Side-chain chemistry at a nanobody–galectin interface

A polar protein surface poses a chemical problem: water already satisfies its hydrogen bonds, so a binder must replace the ones it displaces while also fitting the shape. The target here was a galectin from Electrophorus, and its site mixed histidines, asparagines and charged groups with exposed aromatic rings. All structures and binding effects below were inferred by computation, not observed.

Target sequence: MNGVVVQNMSFKAGQTLTVKGVPSIDSTNFAINVGNSSEDLALHINPRFDAHGDQQAVVCNSFQGGNWCQEHREGGFPFKQGEDFKIQITFNSEEFRIILPDGSEIHFPNRTGGKKYKYMHFEGEARIYSIEIK

Starting nanobody: QVQLQESGGGLVQAGGSLRLSCAASGSSFSTYDMGWYRQAPGKLRELVAAILSDGRIRYADSVKGRFTISRDNAKNTVYLQMNSLKAEDTAVYYCNADRLRGGRFSQYWGQGTQVTVSS

Predicted structure:
């Protein structure tokens, strides 16, 4: 499955990134990535229906210097294959706040402390049909 | 780039055994999480077993104790030994390779092999 890459669209601290999509009916997993490049991700959000040894888990991480960092696995799994989702993301220099479709939140550290990110990409078995920054 | 080819499916009586193989072409086989999924008519595709690149193994509850997944990184092959087969195991079985690198997915599916369990 081919990913969607968004470049030169600034996402700044205090703004809200809203992503809407639909996982395929047999989705194993998908990901939302925010950072500076494909090799420098401040935030990786990976809902796993059934992938990488996980079942119904949202795994968050960062990717720096060619390596994944400490995984963050707190929270529930408010996603269903074939059903629309909305994820909202905001951040400051200390953390990302991620609002899941059921209104629950994940707080994930902003490990690089960046105040602006220009790179987003969306991968895996979900069709992303709306990306909005306000 | 990876291509996956399943083999070993067929017709078997209930209580019998089959061994599925999935041969992978391409580089870096050892870095992929490998899995077997199955899809019965009118149902969604479901995980049967997975063997991760770090060696961890997972089974669906419905097959625990009956199925064994293994991999041979030297032969770029993953296997599924299916024992004590039941009619409910009838499905097309698909091989999957999946790897995350820098947030990029490298995910590949085989064409599938039919397993039919007669009662």
């Amino acid at each position: 499955m081919n990913g969607v890459v968004v470049q030169n669209m600034s996402f700044k601290a205090g703004q809200t990134l809203t992503v809407k999509g639909v996982p395929s009916i047999d989705s194993t997993n998908f990901a939302i990535n925010v950072g500076n490049s494909s090799e420098d991700l401040a935030l990786h959000i990976n809902p796993r229906f059934d992938a990488h040894g996980d079942q119904q888990a949202v795994v968050c991480n960062s990717f720096q210097g060619g390596n994944w960092c400490q995984e963050h696995r707190e929270g529930g799994f408010p996603f269903k294959q074939g059903e629309d989702f909305k994820i909202q993301i905001t951040f400051n220099s200390e953390e990302f706040r991620i609002i899941l479709p059921d209104g629950s939140e994940i707080h994930f550290p902003n490990r690089t402390g960046g105040k602006k990110y220009k790179y987003m990409h969306f991968e895996g078995e979900a069709r992303i049909y709306s990306i909005e920054i306000k | 780039q990876v291509q996956l080819q399943e083999s070993g499916g067929g017709l078997v009586q209930a209580g019998g055994s089959l061994r599925l193989s999935c041969a992978a072409s391409g580089s870096s086989f050892s870095t992929y999480d490998m899995g077997w999924y199955r899809q019965a008519p009118g149902k969604l595709r479901e995980l049967v077993a997975a063997i991760l690149s770090d060696g961890r193994i997972r089974y669906a509850d419905s097959v625990k104790g009956r199925f064994t997944i293994s991999r041979d990184n030297a032969k770029n092959t993953v296997y599924l030994q299916m024992n004590s087969l039941k009619a409910e195991d009838t499905a097309v079985y698909y091989c999957n390779a999946d790897r995350l690198r820098g947030g990029r997915f490298s995910q590949y599916w085989g064409q599938g092999t039919q397993v039919t369990v007669s009662s």

Numbering is sequential along each chain, not by an antibody scheme. Edits always refer to the binder, and each mutant was built on the running best and compared with it.

The first mutant, L52W/L100S, was predicted to be strongly affinity-reducing. In the starting design, L52 in CDR2 packed against the target's H52 and G53, and L100 in CDR3 against its H44 and H52. The mutant had no reliable pose, so neither the added bulk nor the lost hydrophobic surface could be singled out.

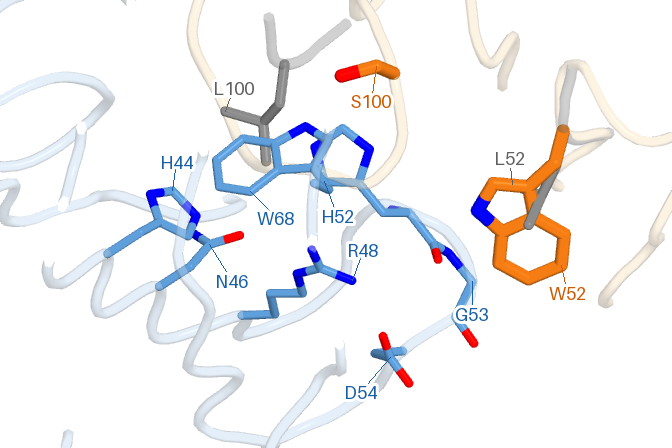
L52W/L100S laid onto the earlier pose near target H44, H52 and G53, with old side chains gray, new ones orange and target residues blue. These views use one predicted model apiece and draw its polar contacts as dashes; only those that persist from model to model count as bonds in the text.

I'd call R104Y a heavy loser for predicted binding. The CDR3 arginine had only grazed the target's S38, H121 and E123. Tyrosine packed against target M1 and H121, while binder D98 lost its hydrogen bond to target N29. The new packing may have come at the expense of the loop's fit elsewhere.

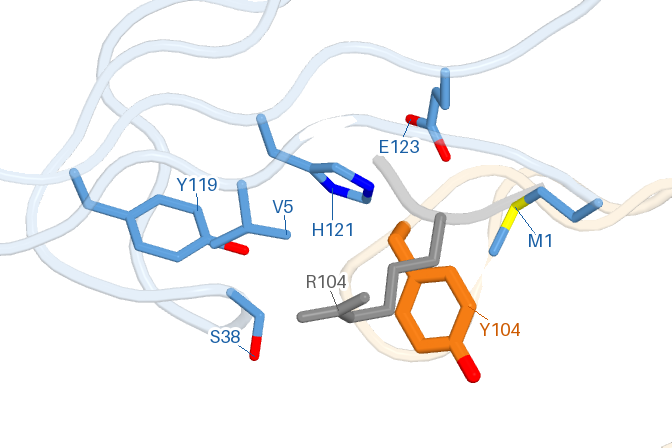
R104Y with target M1, S38, H121 and E123.

With R58Y/L100F, modelled binding was far poorer. R58 in CDR2 had lain against the target's G53 and Q55, hydrogen bonding to the backbone of the former and to the latter. Rigid rings might have fitted badly there or at binder position 100, but no dependable pose emerged to show it.

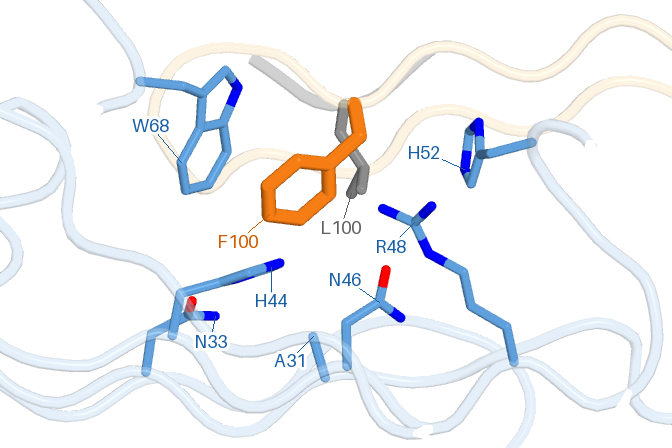
L100F laid onto the earlier pose near target H44, H52 and W68.

Against D98Q/G103T, the running best remained much the better predicted binder. In CDR3, D98 had hydrogen bonded to target N29 and H52, and the G103 backbone to target N33 and H121. The edits removed a charge and put a branched side chain where there had been none. Either could have disturbed the loop, and the complex could not be modelled with confidence.

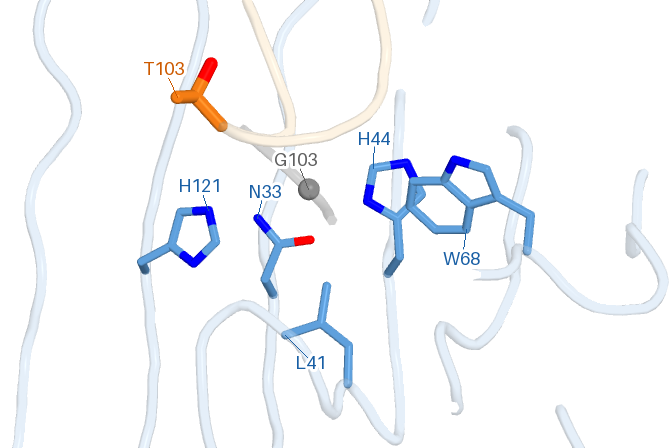
G103T laid onto the earlier pose near target N33, H44 and H121.

For G102N/F105W, predicted binding went sharply downward. Binder G102 had only brushed target S38, L41, F63 and W68, whereas F105 nestled against target N29, F30, A31, E123 and G124. Both edits enlarged CDR3 residues, so crowding was plausible, though there was no trustworthy pose to confirm it.

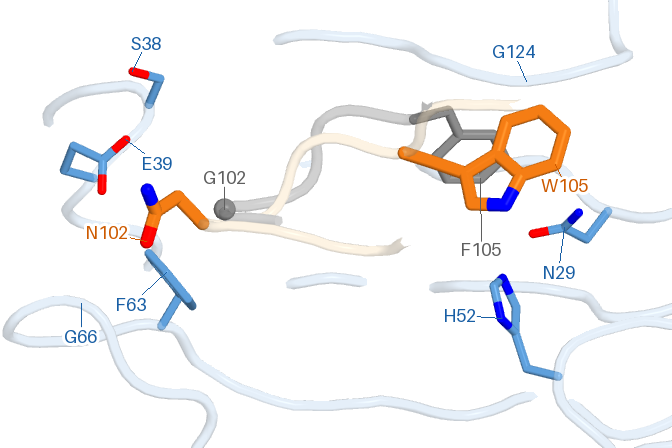
G102N/F105W laid onto the earlier pose near target N29, S38, F63 and G124.

D98E/R99T was also strongly affinity-reducing in the model. It lengthened the acid that bonded to target N29 and H52, and shortened an arginine that scarcely reached that histidine. No pose was convincing, and the two effects could not be separated.

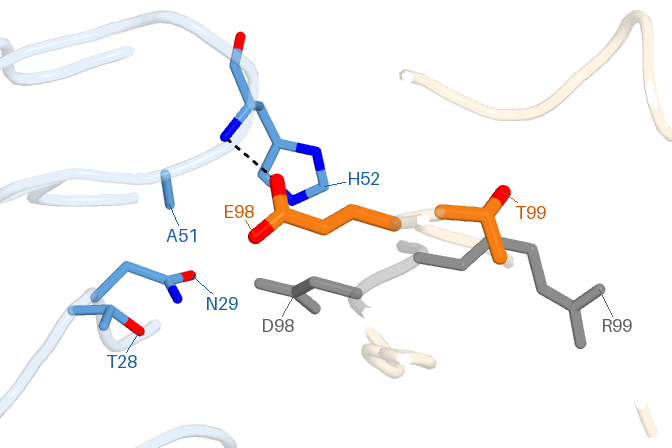
D98E/R99T with target N29, A51 and H52.

I'd call L100D/R104Y a winner for predicted binding, and it became the running best. Where leucine had packed against target H44 and H52, D100 hydrogen bonded to H44, packed against W68 and bonded to that tryptophan through its own backbone. Binder Y104 lay against target H121 and hydrogen bonded to target Y119. Elsewhere, binder R56 gained a salt bridge to target E71, though it also approached the like-charged R73, and framework Y37 and R45 lost some contacts.

Since R104Y alone had fared badly, aspartate made the difference between those two mutants, perhaps by giving H44 a polar partner and reseating the loop. Whether the tyrosine was needed remained open.

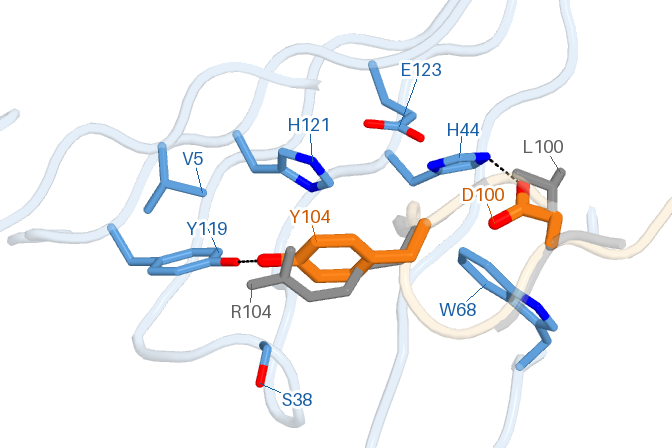
L100D/R104Y with target H44, W68, Y119 and H121.

With D100I/R101S, binding was expected to be poorer. Isoleucine kept the contacts with target W68 and packed against H52, but could not hydrogen bond to H44. Serine gave up the salt bridge from binder R101 to target E39 and hardly reached F63. The links to target E71 and Y119 also disappeared, and new contacts around S38 and H121 apparently did not compensate.

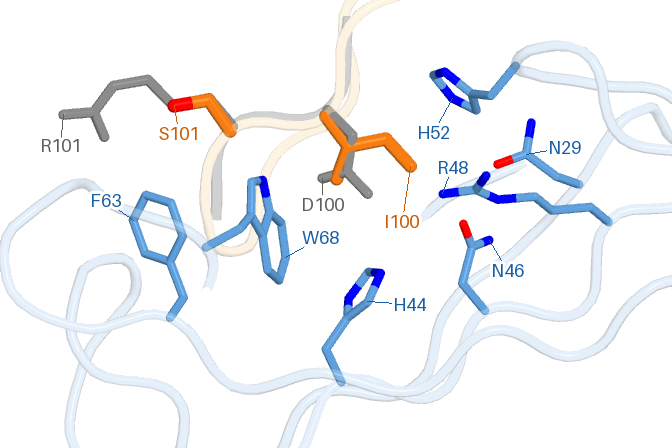
D100I/R101S with target H44, H52, F63 and W68.

The running best far outperformed D33H/A50H in predicted binding. D33 in CDR1 had hydrogen bonded to the target's H52, and A50 in CDR2 had just touched its G53. Two imidazole rings may have crowded this target loop, but without a credible pose that remained a guess.

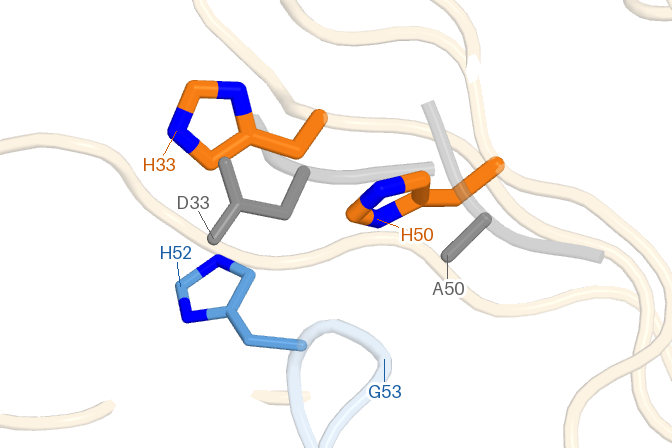
D33H/A50H with target H52 and G53.

R101W sent predicted binding downward. Tryptophan packed against target E39 and F63, replacing arginine's salt bridge to E39. This single edit suggested that charge pairing was worth more here than aromatic surface, consistent with the earlier mutant carrying serine.

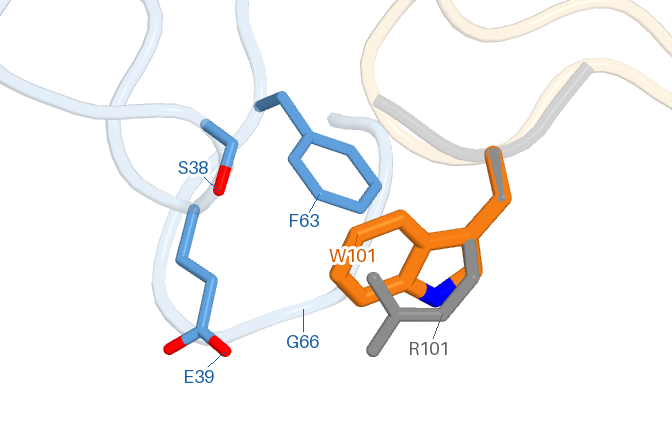
R101W with target E39 and F63.

D98S was computed to be strongly affinity-reducing. In the running best, the aspartate packed against target H52, which serine hardly reached. Binder R56 also lost its salt bridge to target E71. The loss came despite new hydrogen bonds from binder Y37 and Q107, suggesting that position 98 needed enough side chain to support the histidine.

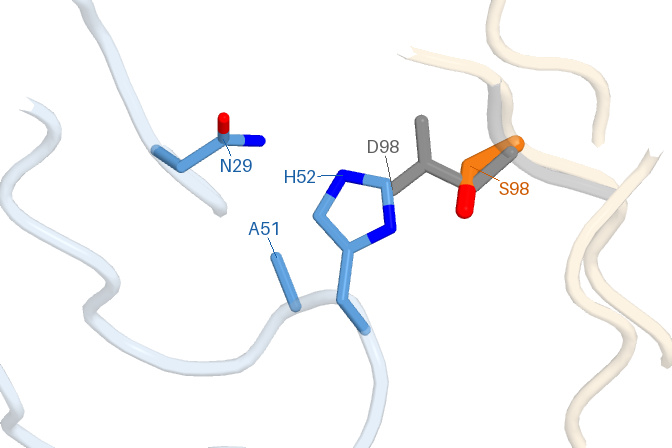
D98S with target N29, A51 and H52.

I'd call Q107K a winner in the predictions, and it was carried forward. The CDR3 glutamine had hydrogen bonded to target T28. Lysine kept that bond and added one to N29, while binder R101 gained packing against target F63. A longer, flexible donor probably suited this polar edge.

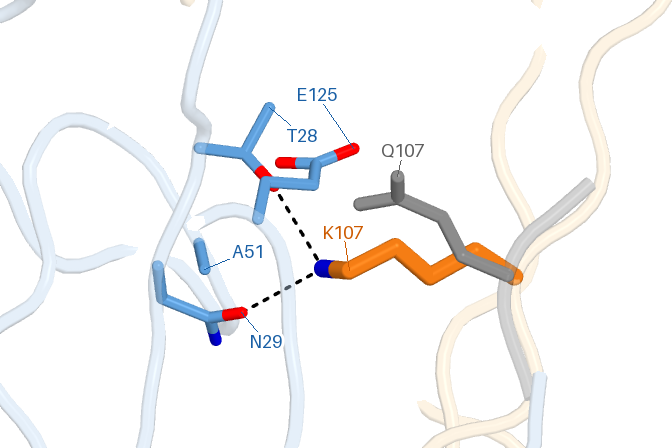
Q107K with target T28, N29 and E125.

With D100S/Y104R, modelled binding was much poorer. Serine retained the backbone bond to target W68 but lost the packing there and the bond to H44. Arginine still lay against target H121 but made no bond to Y119. The result fitted a need for both polar contacts without separating their contributions.

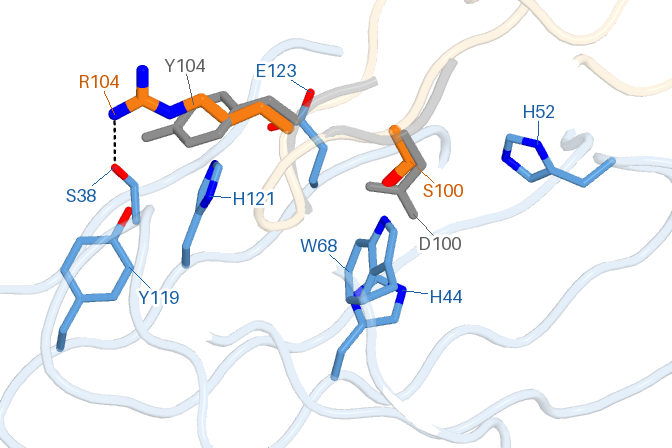
D100S/Y104R with target H44, W68, Y119 and H121.

R58N/D98E outperformed the running best in predicted binding and replaced it. Binder R58 had by then been resting against target G53, close to the positive R73. Asparagine removed that likely repulsion and hydrogen bonded to the G53 backbone. Glutamate kept aspartate's packing against target H52, extended it to A51 and reached the H52 backbone with a hydrogen bond. Binder R101 lost its packing against target F63.

Neither edit could claim the gain alone. D98E had also appeared in a poor mutant, alongside R99T and in the starting design, so its value may have depended on its neighbours.

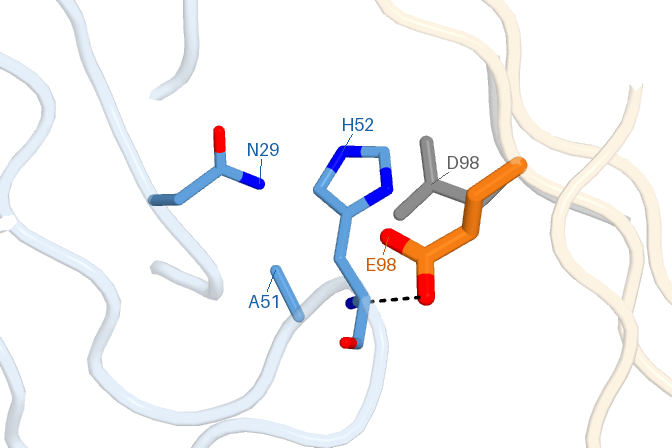
D98E with target N29, A51 and H52.

For E98L/Y104R, the predicted direction was downward. Leucine still packed against target H52 but lost the backbone bond and the A51 contact. This time arginine preserved both of tyrosine's contacts, with target Y119 and H121. That cast suspicion on the leucine, although the edits were not separated, and binder R56 and N58 also lost their polar links to target E71 and G53.

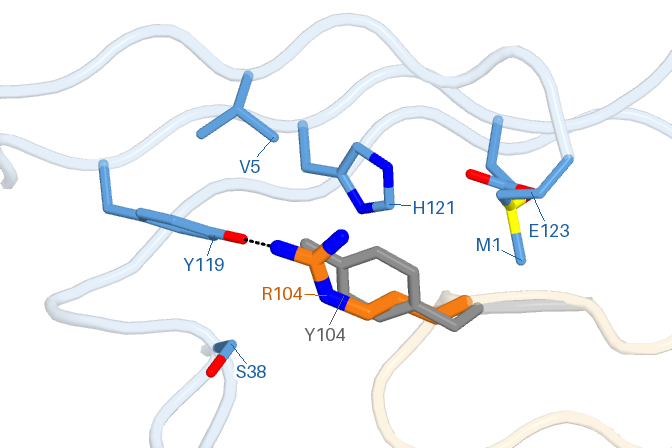
Y104R with target Y119, H121 and E123.

L52Q was predicted to be affinity-reducing. The binder's leucine had packed against target H52, whereas glutamine hydrogen bonded to that residue's backbone. The new bond perhaps failed to repay the lost packing and the cost of stripping water from an amide.

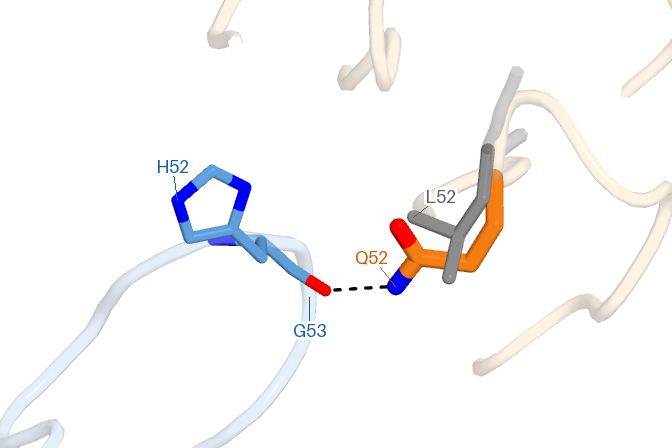
L52Q with target H52 and G53.

The best design overall was therefore R58N/D98E/L100D/R104Y/Q107K. Its predicted binding was far better than that of the start, and its interface was modelled with confidence.

Final nanobody: QVQLQESGGGLVQAGGSLRLSCAASGSSFSTYDMGWYRQAPGKLRELVAAILSDGRINYADSVKGRFTISRDNAKNTVYLQMNSLKAEDTAVYYCNAERDRGGYFSKYWGQGTQVTVSS

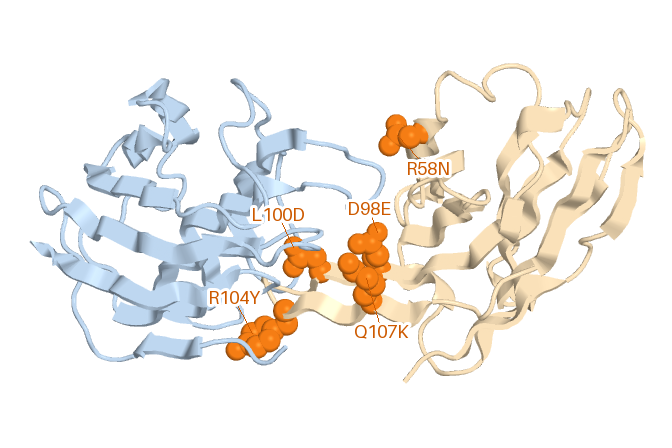
The final complex, with the target pale blue, the binder pale orange and side chains that differ from the start as orange spheres.

The predictions favored a binder that surrounded the target's H52 with mixed chemistry: a hydrogen bond from D33, hydrophobic packing from L52, and an acid at position 98, glutamate in the best design. Beside it, neutral N58 bonded to the target's G53 backbone without bringing positive charge near R73. They also favored aspartate at binder position 100 for target H44 and W68, arginine at 101 for target E39, and lysine at 107 for target T28. Binder Y104 against target Y119 and H121 was favored only in company with D100. Binder F105 and the salt bridge from R56 to target E71 completed the main interface, though neither was tested alone.

The predictions argued against shrinking binder position 98 to serine, trading the charge at 101 for aromatic bulk, or making position 52 polar. Less certainly, because those edits came in pairs, they discouraged enlarging the CDR3 glycines or F105, or placing histidines at binder positions 33 and 50.